Minibinder substitutions against a Parcubacteria peptidase

Target, a peptidase from the Parcubacteria group (possibly one domain of it): MTKYILHGGFNKEKGDVQVNDEFFQEMLKNTAEEVRVLLVYFAEREEMVSLRIEQDKEQFGKNKRKKNLNFRIATEETFVEDCAWADIIYLHGGRTFKLMEVLKKYKNIKNAFSSKIVAGDSAGANALGQFFYSKNSKEIKEIGKGLGILPFKIVAHYKDGVTNPLENVEPNLETLFIKEYEIKVFHL

Starting binder, 63 residues: MDIDSEEMEEIEKLLAKNKEIGIKLLAFLKKILSEDNIKSLKWNYRIMYKVSDEELEKMLDKY

Predicted structure:
Amino acid sequence: MTKYILHGGFNKEKGDVQVNDEFFQEMLKNTAEEVRVLLVYFAEREEMVSLRIEQDKEQFGKNKRKKNLNFRIATEETFVEDCAWADIIYLHGGRTFKLMEVLKKYKNIKNAFSSKIVAGDSAGANALGQFFYSKNSKEIKEIGKGLGILPFKIVAHYKDGVTNPLENVEPNLETLFIKEYEIKVFHL
Amino acid sequence: MDIDSEEMEEIEKLLAKNKEIGIKLLAFLKKILSEDNIKSLKWNYRIMYKVSDEELEKMLDKY
């Protein structure tokens, strides 16, 4: 059984830190004292990855209590091996279509996630669904196919009152709306 | 003045050029951006250059 944690996103305009210890605590919940954390930045801009690594390590560190955390940064070439190593696989936010162009290459990704804690923030949450909505001013497409792991259409960064942008895509499939700083947990 | 996520990303890129350029930019932006935007940029600067909150405020006070 794999634990999936979806996070709706952080608001960079209001600070990305300290308003969501719940998210990092949920990833570490019921883990052993030695924890292997795979950080995945395929969605992020290359020039920002070093900053995001340190920001994520700070957030994990604030919430680790007495646990010992060991971090690995995923590469495309080592991803499946990295997943096998990990207890926690954290899919960092960014550009969902960029993330999917990488992840869709791994034909057995569901098996690679088996029995892990898999957390997705923003683009990372979008990637775990059947379909997602992702608005990006630098991309024409807004609707895409996810990995098809969770039985939902996904809308991250949801704001109250916004019409469901996925209502006509697989109309009988539930859309999961995830607000910024909101988490959803699933065991499959 | 509030700025959006894309504008924040470009400012983050500029802050990362180097420590001296970054602090001058942050000091300027502190005068015109919202407190929320500045809080976020201060956090980025602290992480980028491994400075404490107290050290950062001292650096900003020079401008």
């Amino acid at each position: 059984m794999t634990k999936y944690i979806l996070h709706g996103g952080f608001n960079k305009e209001k600070g990305d830190v300290q308003v969501n210890d719940e998210f990092f605590q949920e990833m570490l919940k019921n883990t052993a004292e030695e924890v292997r954390v795979l950080l995945v930045y395929f969605a992020e801009r290359e020039e920002m990855v070093s900053l995001r690594i340190e920001q994520d390590k700070e957030q994990f560190g604030k919430n680790k209590r007495k646990k010992n955390l060991n971090f690995r940064i995923a590469t495309e070439e080592t991803f499946v091996e990295d997943c096998a190593w990990a207890d926690i696989i954290y899919l960092h936010g960014g550009r969902t279509f960029k993330l999917m162009e990488v992840l869709k290459k791994y034909k057995n990704i569901k098996n690679a996630f088996s029995s892990k804690i898999v957390a997705g923030d923003s683009a990372g949450a979008n990637a775990l669904g059947q379909f997602f909505y992702s608005k990006n001013s630098k991309e024409i497409k807004e609707i895409g196919k996810g990995l098809g792991i969770l039985p939902f259409k996904i809308v991250a960064h949801y704001k109250d009152g916004v019409t469901n942008p996925l209502e006509n895509v697989e109309p009988n499939l539930e859309t999961l709306f995830i607000k910024e700083y909101e988490i959803k947990v699933f065991h499959l | 003045m509030d700025i959006d996520s894309e504008e924040m990303e470009e400012i983050e890129k500029l802050l990362a050029k180097n420590k001296e350029i970054g602090i001058k930019l942050l000091a300027f932006l502190k005068k015109i951006l919202s407190e929320d935007n500045i809080k976020s940029l201060k956090w980025n600067y602290r992480i980028m250059y491994k400075v404490s909150d107290e050290e950062l405020e001292k650096m900003l006070d020079k401008y």

The site combined target loops, including Lys12 to Asp16, Arg45 and Ser137, with a helical face running from Glu47 to Gln59. Binder helix 1 set glutamates against the target's Lys12, Arg45 and Arg52. Helix 3 hydrogen-bonded to the backbone of target Lys12 and Glu13 and lay across Val17, Leu51 and Gln55.

All structures and outcomes here were computed, and none was tested experimentally. Each variant was made from the template, meaning the best design up to that point.

Variant 1. Adding Met8 to Tyr and Trp43 to Arg left predicted binding about the same. In helix 1, Tyr8 settled against target Lys12 and Glu13, which methionine had only grazed. In helix 3, Arg43 formed a salt bridge with target Glu58 but gave up tryptophan's packing against Val17 and Gln55. A gain and a loss may have cancelled, and neither substitution was kept.

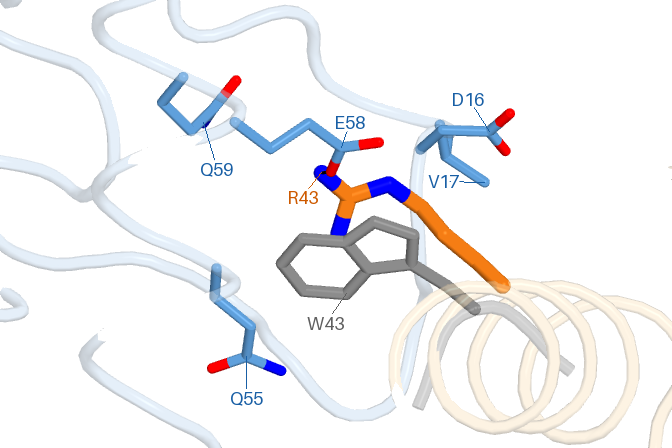
Trp43 to Arg, with the old side chain in gray, the new one in orange, and target residues including Val17, Gln55 and Glu58 in blue. Here and below, any dashes link polar atoms that lie close in one sampled model; the discussion ignores those that don't recur across predictions.

Variant 2. As a result of Met8 to Ile, the binder gained predicted affinity. Isoleucine turned a glancing contact with target Lys12 and Glu13 into close packing, probably because its branched side chain fitted their nonpolar stems. This variant became the template.

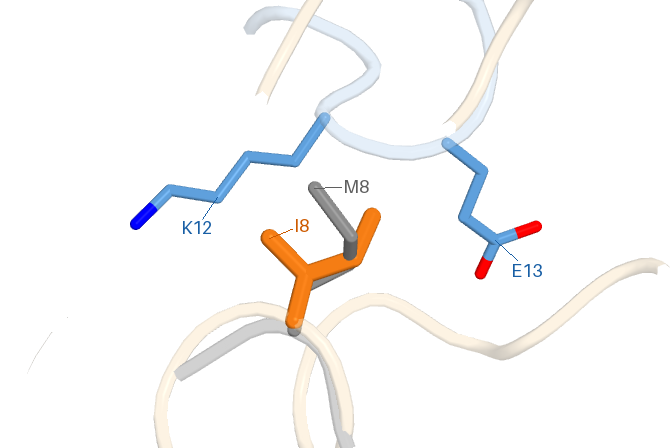
Met8 to Ile, beside target Lys12 and Glu13.

Variant 3. The Asp4 to Pro variant was predicted to engage the target less strongly than the template did, and was dropped. Asp4, in the loop before helix 1, had only brushed target Glu13, yet with proline the binder could not be placed reliably. Proline may have constrained the backbone unfavorably.

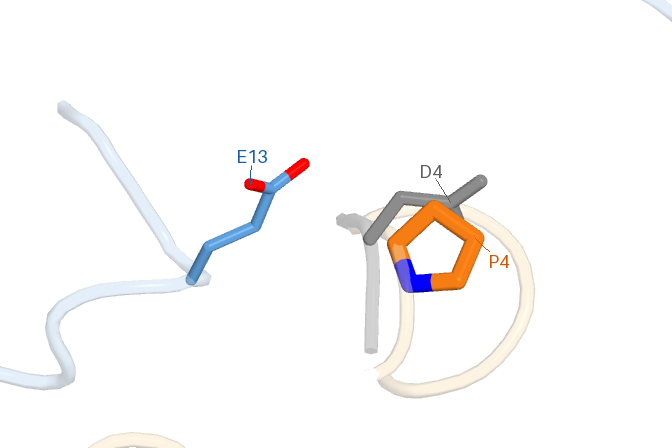
Asp4 to Pro, shown with target Glu13.

Variant 4. The binder was modified through Lys13 to Ala and Ile47 to Val, and its predicted affinity rose. Lys13, in helix 1, had paired with target Glu47 but sat near the like charge of Arg45. Alanine removed both interactions, and binder Glu10 gained a salt bridge to target Lys138. In helix 3, Val47 preserved the packing against target Leu51, Glu54 and Gln55. Relief of repulsion was a plausible cause, though neither substitution was tested alone. Both were carried forward.

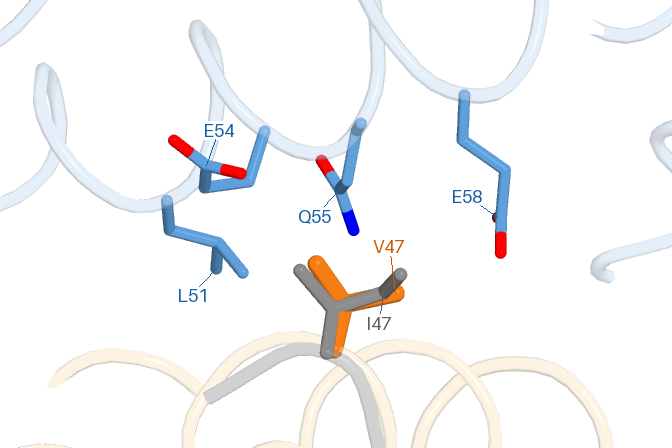
Ile47 to Val, with target Leu51, Glu54, Gln55 and Glu58.

Variant 5. Glu9 to Leu with Val47 to Trp was flagged for a large predicted loss of affinity. Glu9, in helix 1, had made a salt bridge with target Lys12, while Val47 had rested against the target helix. No dependable binding position remained, perhaps owing to the lost charge, the added bulk or both. The template stood.

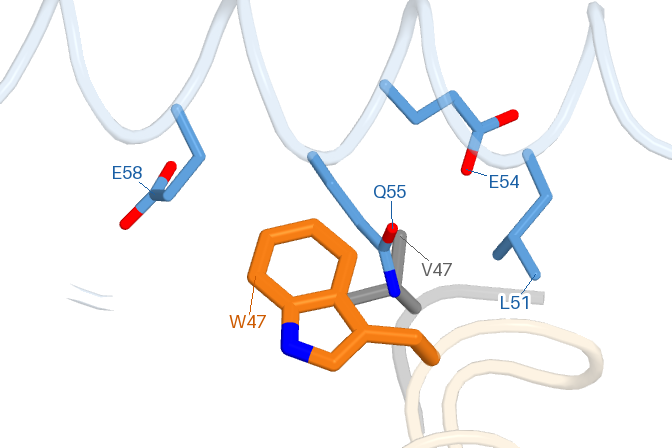
Val47 to Trp, with target Leu51, Glu54 and Gln55.

Variant 6. Adding Glu10 to Trp and Met48 to Leu was expected to weaken binding. Glu10, in helix 1, had bridged to target Arg45 and Lys138, whereas tryptophan hardly reached Arg45. Leu48, in helix 3, met target Leu51 as methionine had. The lost charge pairs seemed the likelier cause, but were not isolated. Both substitutions were discarded.

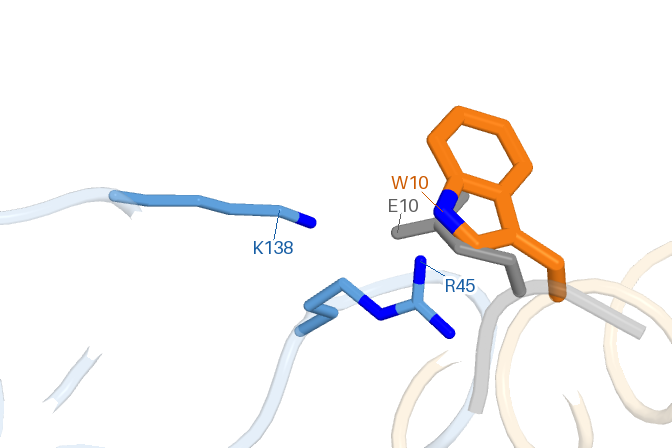
Glu10 to Trp, shown with target Arg45 and Lys138.

Variant 7. As a result of Lys50 to Ile, much predicted affinity was lost. Lys50, in the loop after helix 3, had formed a salt bridge with target Glu54, and isoleucine found no lasting contact. Binder Glu9 also lost a backbone hydrogen bond with target Arg45. A positive charge appeared to suit this acidic spot, and lysine stayed.

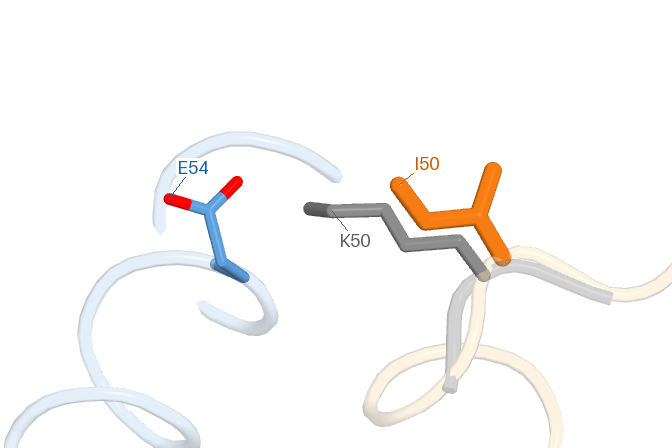
Lys50 to Ile, shown with target Glu54.

Variant 8. The variant carrying Lys39 to Tyr and Trp43 to Ser, both in helix 3, was modelled as engaging less strongly than the template. Lys39 had skimmed target Gly15 and Asp16, and Tyr39 leaned on Val17. Serine, however, lost tryptophan's packing against target Val17 and Gln55 and its hydrogen bond to Glu58. Tyrosine probably could not make up for the missing indole ring, and the pair was dropped.

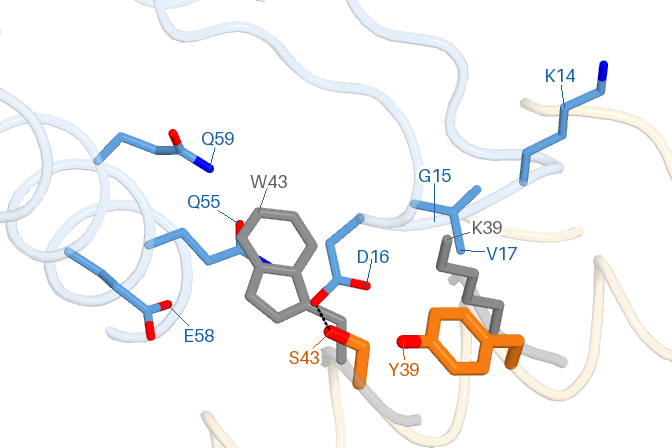
Trp43 to Ser and Lys39 to Tyr, with target Gly15, Asp16, Val17, Gln55 and Glu58.

Variant 9. With Glu9 to His and Met48 to Ile, predicted affinity fell sharply. The original residues had contacted target Lys12 and Leu51 respectively, but the variant's placement was too uncertain to assign new contacts. Histidine, being mostly neutral, would be a poor partner for lysine, although isoleucine may also have contributed. Neither was kept.

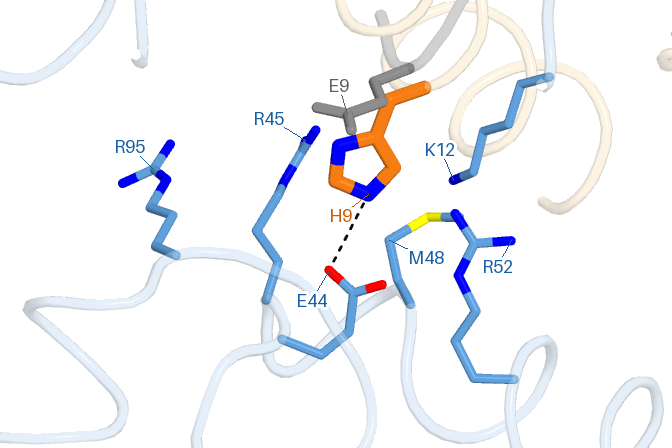
Glu9 to His, with target residues including Lys12, Arg45 and Arg52.

Variant 10. Lys39 to Glu with Arg46 to Ile was flagged for a steep drop in computed affinity. On helix 3, Arg46 had paired with target Glu58, while Lys39 had lain near target Asp16. No reliable binding arrangement emerged. Removing a salt bridge and putting one acid near another could each have hurt. The template was unchanged.

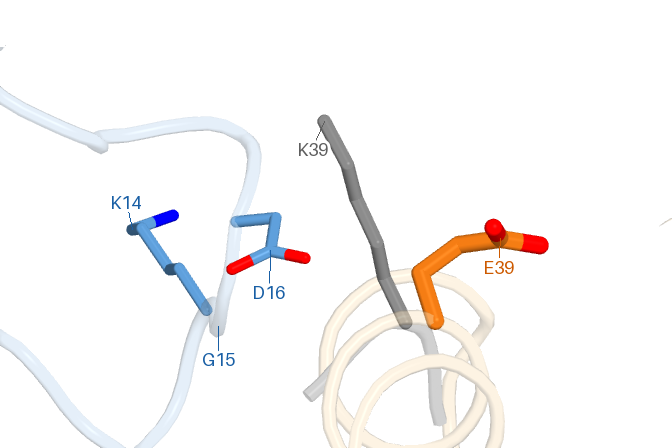
Lys39 to Glu, with target Lys14, Gly15 and Asp16.

Variant 11. Adding Glu9 to Arg and Lys39 to Tyr was predicted to make binding far weaker. The binder's position again became uncertain. Arginine reversed the charge facing target Lys12 and Arg45, so repulsion was a reasonable explanation, though a role for tyrosine could not be excluded. The variant was set aside.

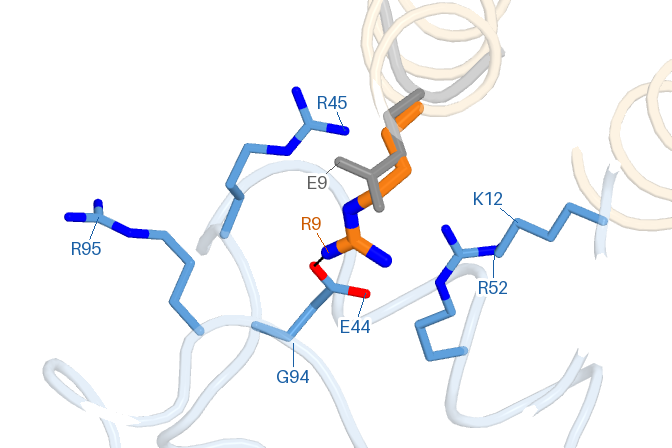
Glu9 to Arg, with target residues including Lys12, Glu44, Arg45 and Arg52.

Variant 12. As a result of Glu12 to Leu, predicted affinity was essentially neither gained nor lost. This helix 1 position traded salt bridges with target Lys12 and Arg52 for packing against target Met48, which may have compensated. The bridge from binder Lys50 to target Glu54 also disappeared, suggesting that its loss did not fully explain variant 7. The template retained Glu12.

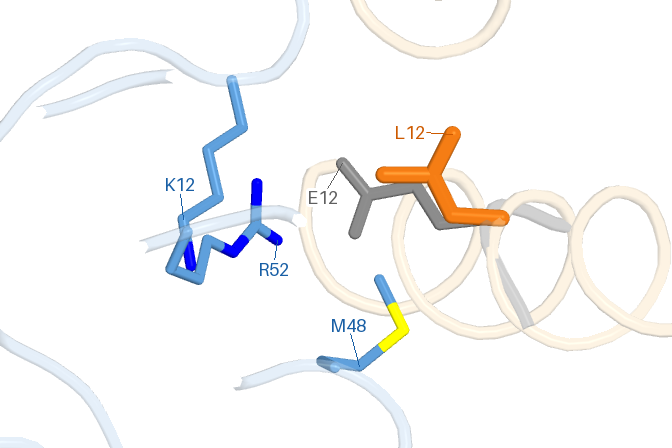
Glu12 to Leu, with target Lys12, Met48 and Arg52.

Variant 13. The variant with Ala16 to Ile and Met48 to Phe was predicted to engage the target far more strongly than the template did. In helix 1, Ile16 reached target Met48 and Leu51, where alanine had made no stable contact. Binder Phe48 kept the contact with target Leu51 and added Ser50. The larger nonpolar side chains probably covered this hydrophobic patch more fully, though their separate shares were unknown. Both entered the template.

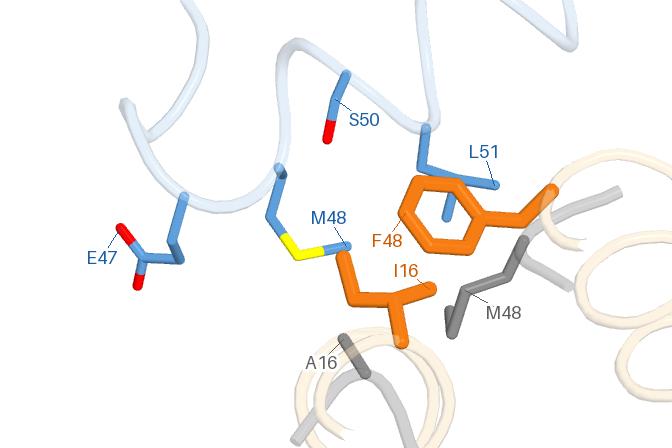
Met48 to Phe and Ala16 to Ile, with target Glu47, Met48, Ser50 and Leu51.

Variant 14. The binder was modified through Ile3 to Arg, and its modelled affinity fell. Ile3, in the opening loop, had lightly touched target Glu13, and arginine held no steady contact. Elsewhere some packing was gained, but binder Ser5 lost its hydrogen bond to target Glu13, and binder Glu10 its bridge to target Arg45. The effect may therefore have been indirect. Ile3 stayed.

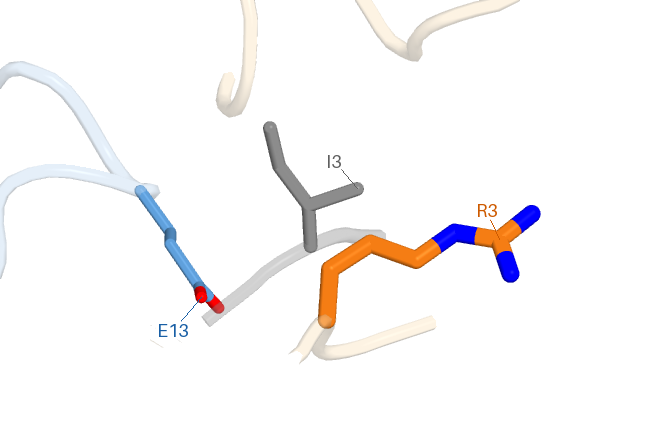
Ile3 to Arg, with target Glu13 and the old binder superimposed on the new pose.

Variant 15. Ile21 to Ala with Asn44 to Ala was flagged for a predicted affinity gain. Position 21, in helix 2, had no persistent target contact before or after. In helix 3, Ala44 stayed against target Leu51 but lacked asparagine's hydrogen bond to Gln55, while binder Trp43 newly reached target Phe10. The smaller neighbor may have let tryptophan settle, but the contacts did not clearly explain the result. Both substitutions were kept.

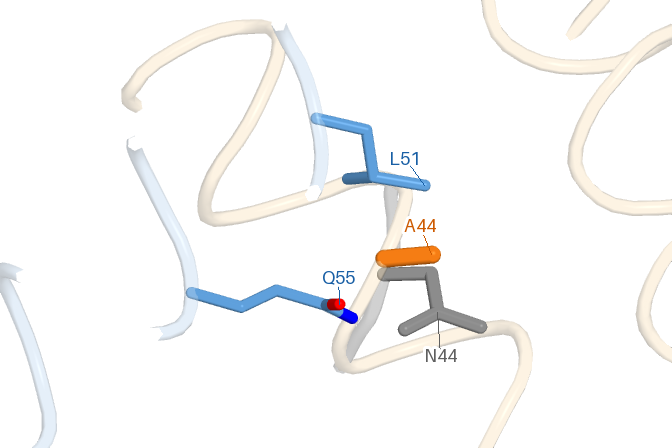
Asn44 to Ala, with target Leu51 and Gln55.

Variant 15 was the best design overall, with far better predicted binding than the starting binder. It carried Met8 to Ile, Lys13 to Ala, Ala16 to Ile, Ile21 to Ala, Asn44 to Ala, Ile47 to Val and Met48 to Phe.

Final sequence: MDIDSEEIEEIEALLIKNKEAGIKLLAFLKKILSEDNIKSLKWAYRVFYKVSDEELEKMLDKY

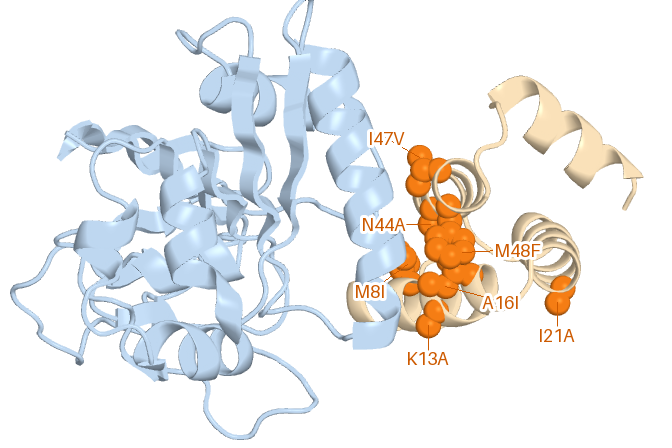
The final complex, with the target in pale blue, the binder in pale orange and the side chains that differ from the start as orange spheres.

The predictions favored nonpolar packing flanked by matched charges. Binder Ile16 and Phe48 together covered the patch around target Leu51, and binder Ile8 fitted against target Lys12 and Glu13. The large ring of binder Trp43 spanned target Phe10, Val17, Gln55 and Gln59. Small side chains sufficed at binder positions 13, 44 and 47.

On helix 1, the predictions favored acidic Glu9 and Glu10 facing the target's Lys12, Arg45 and Lys138, while binder position 12 accepted either glutamate or leucine. Along and just after helix 3, they favored basic Lys39, Arg46 and Lys50 facing the target's Asp16, Glu58 and Glu54.

Single substitutions argued against proline at binder position 4, arginine at 3 and isoleucine at 50. Paired substitutions argued, less directly, against replacing Glu9, Glu10 or Arg46, shrinking Trp43 to serine, or placing tryptophan at 47.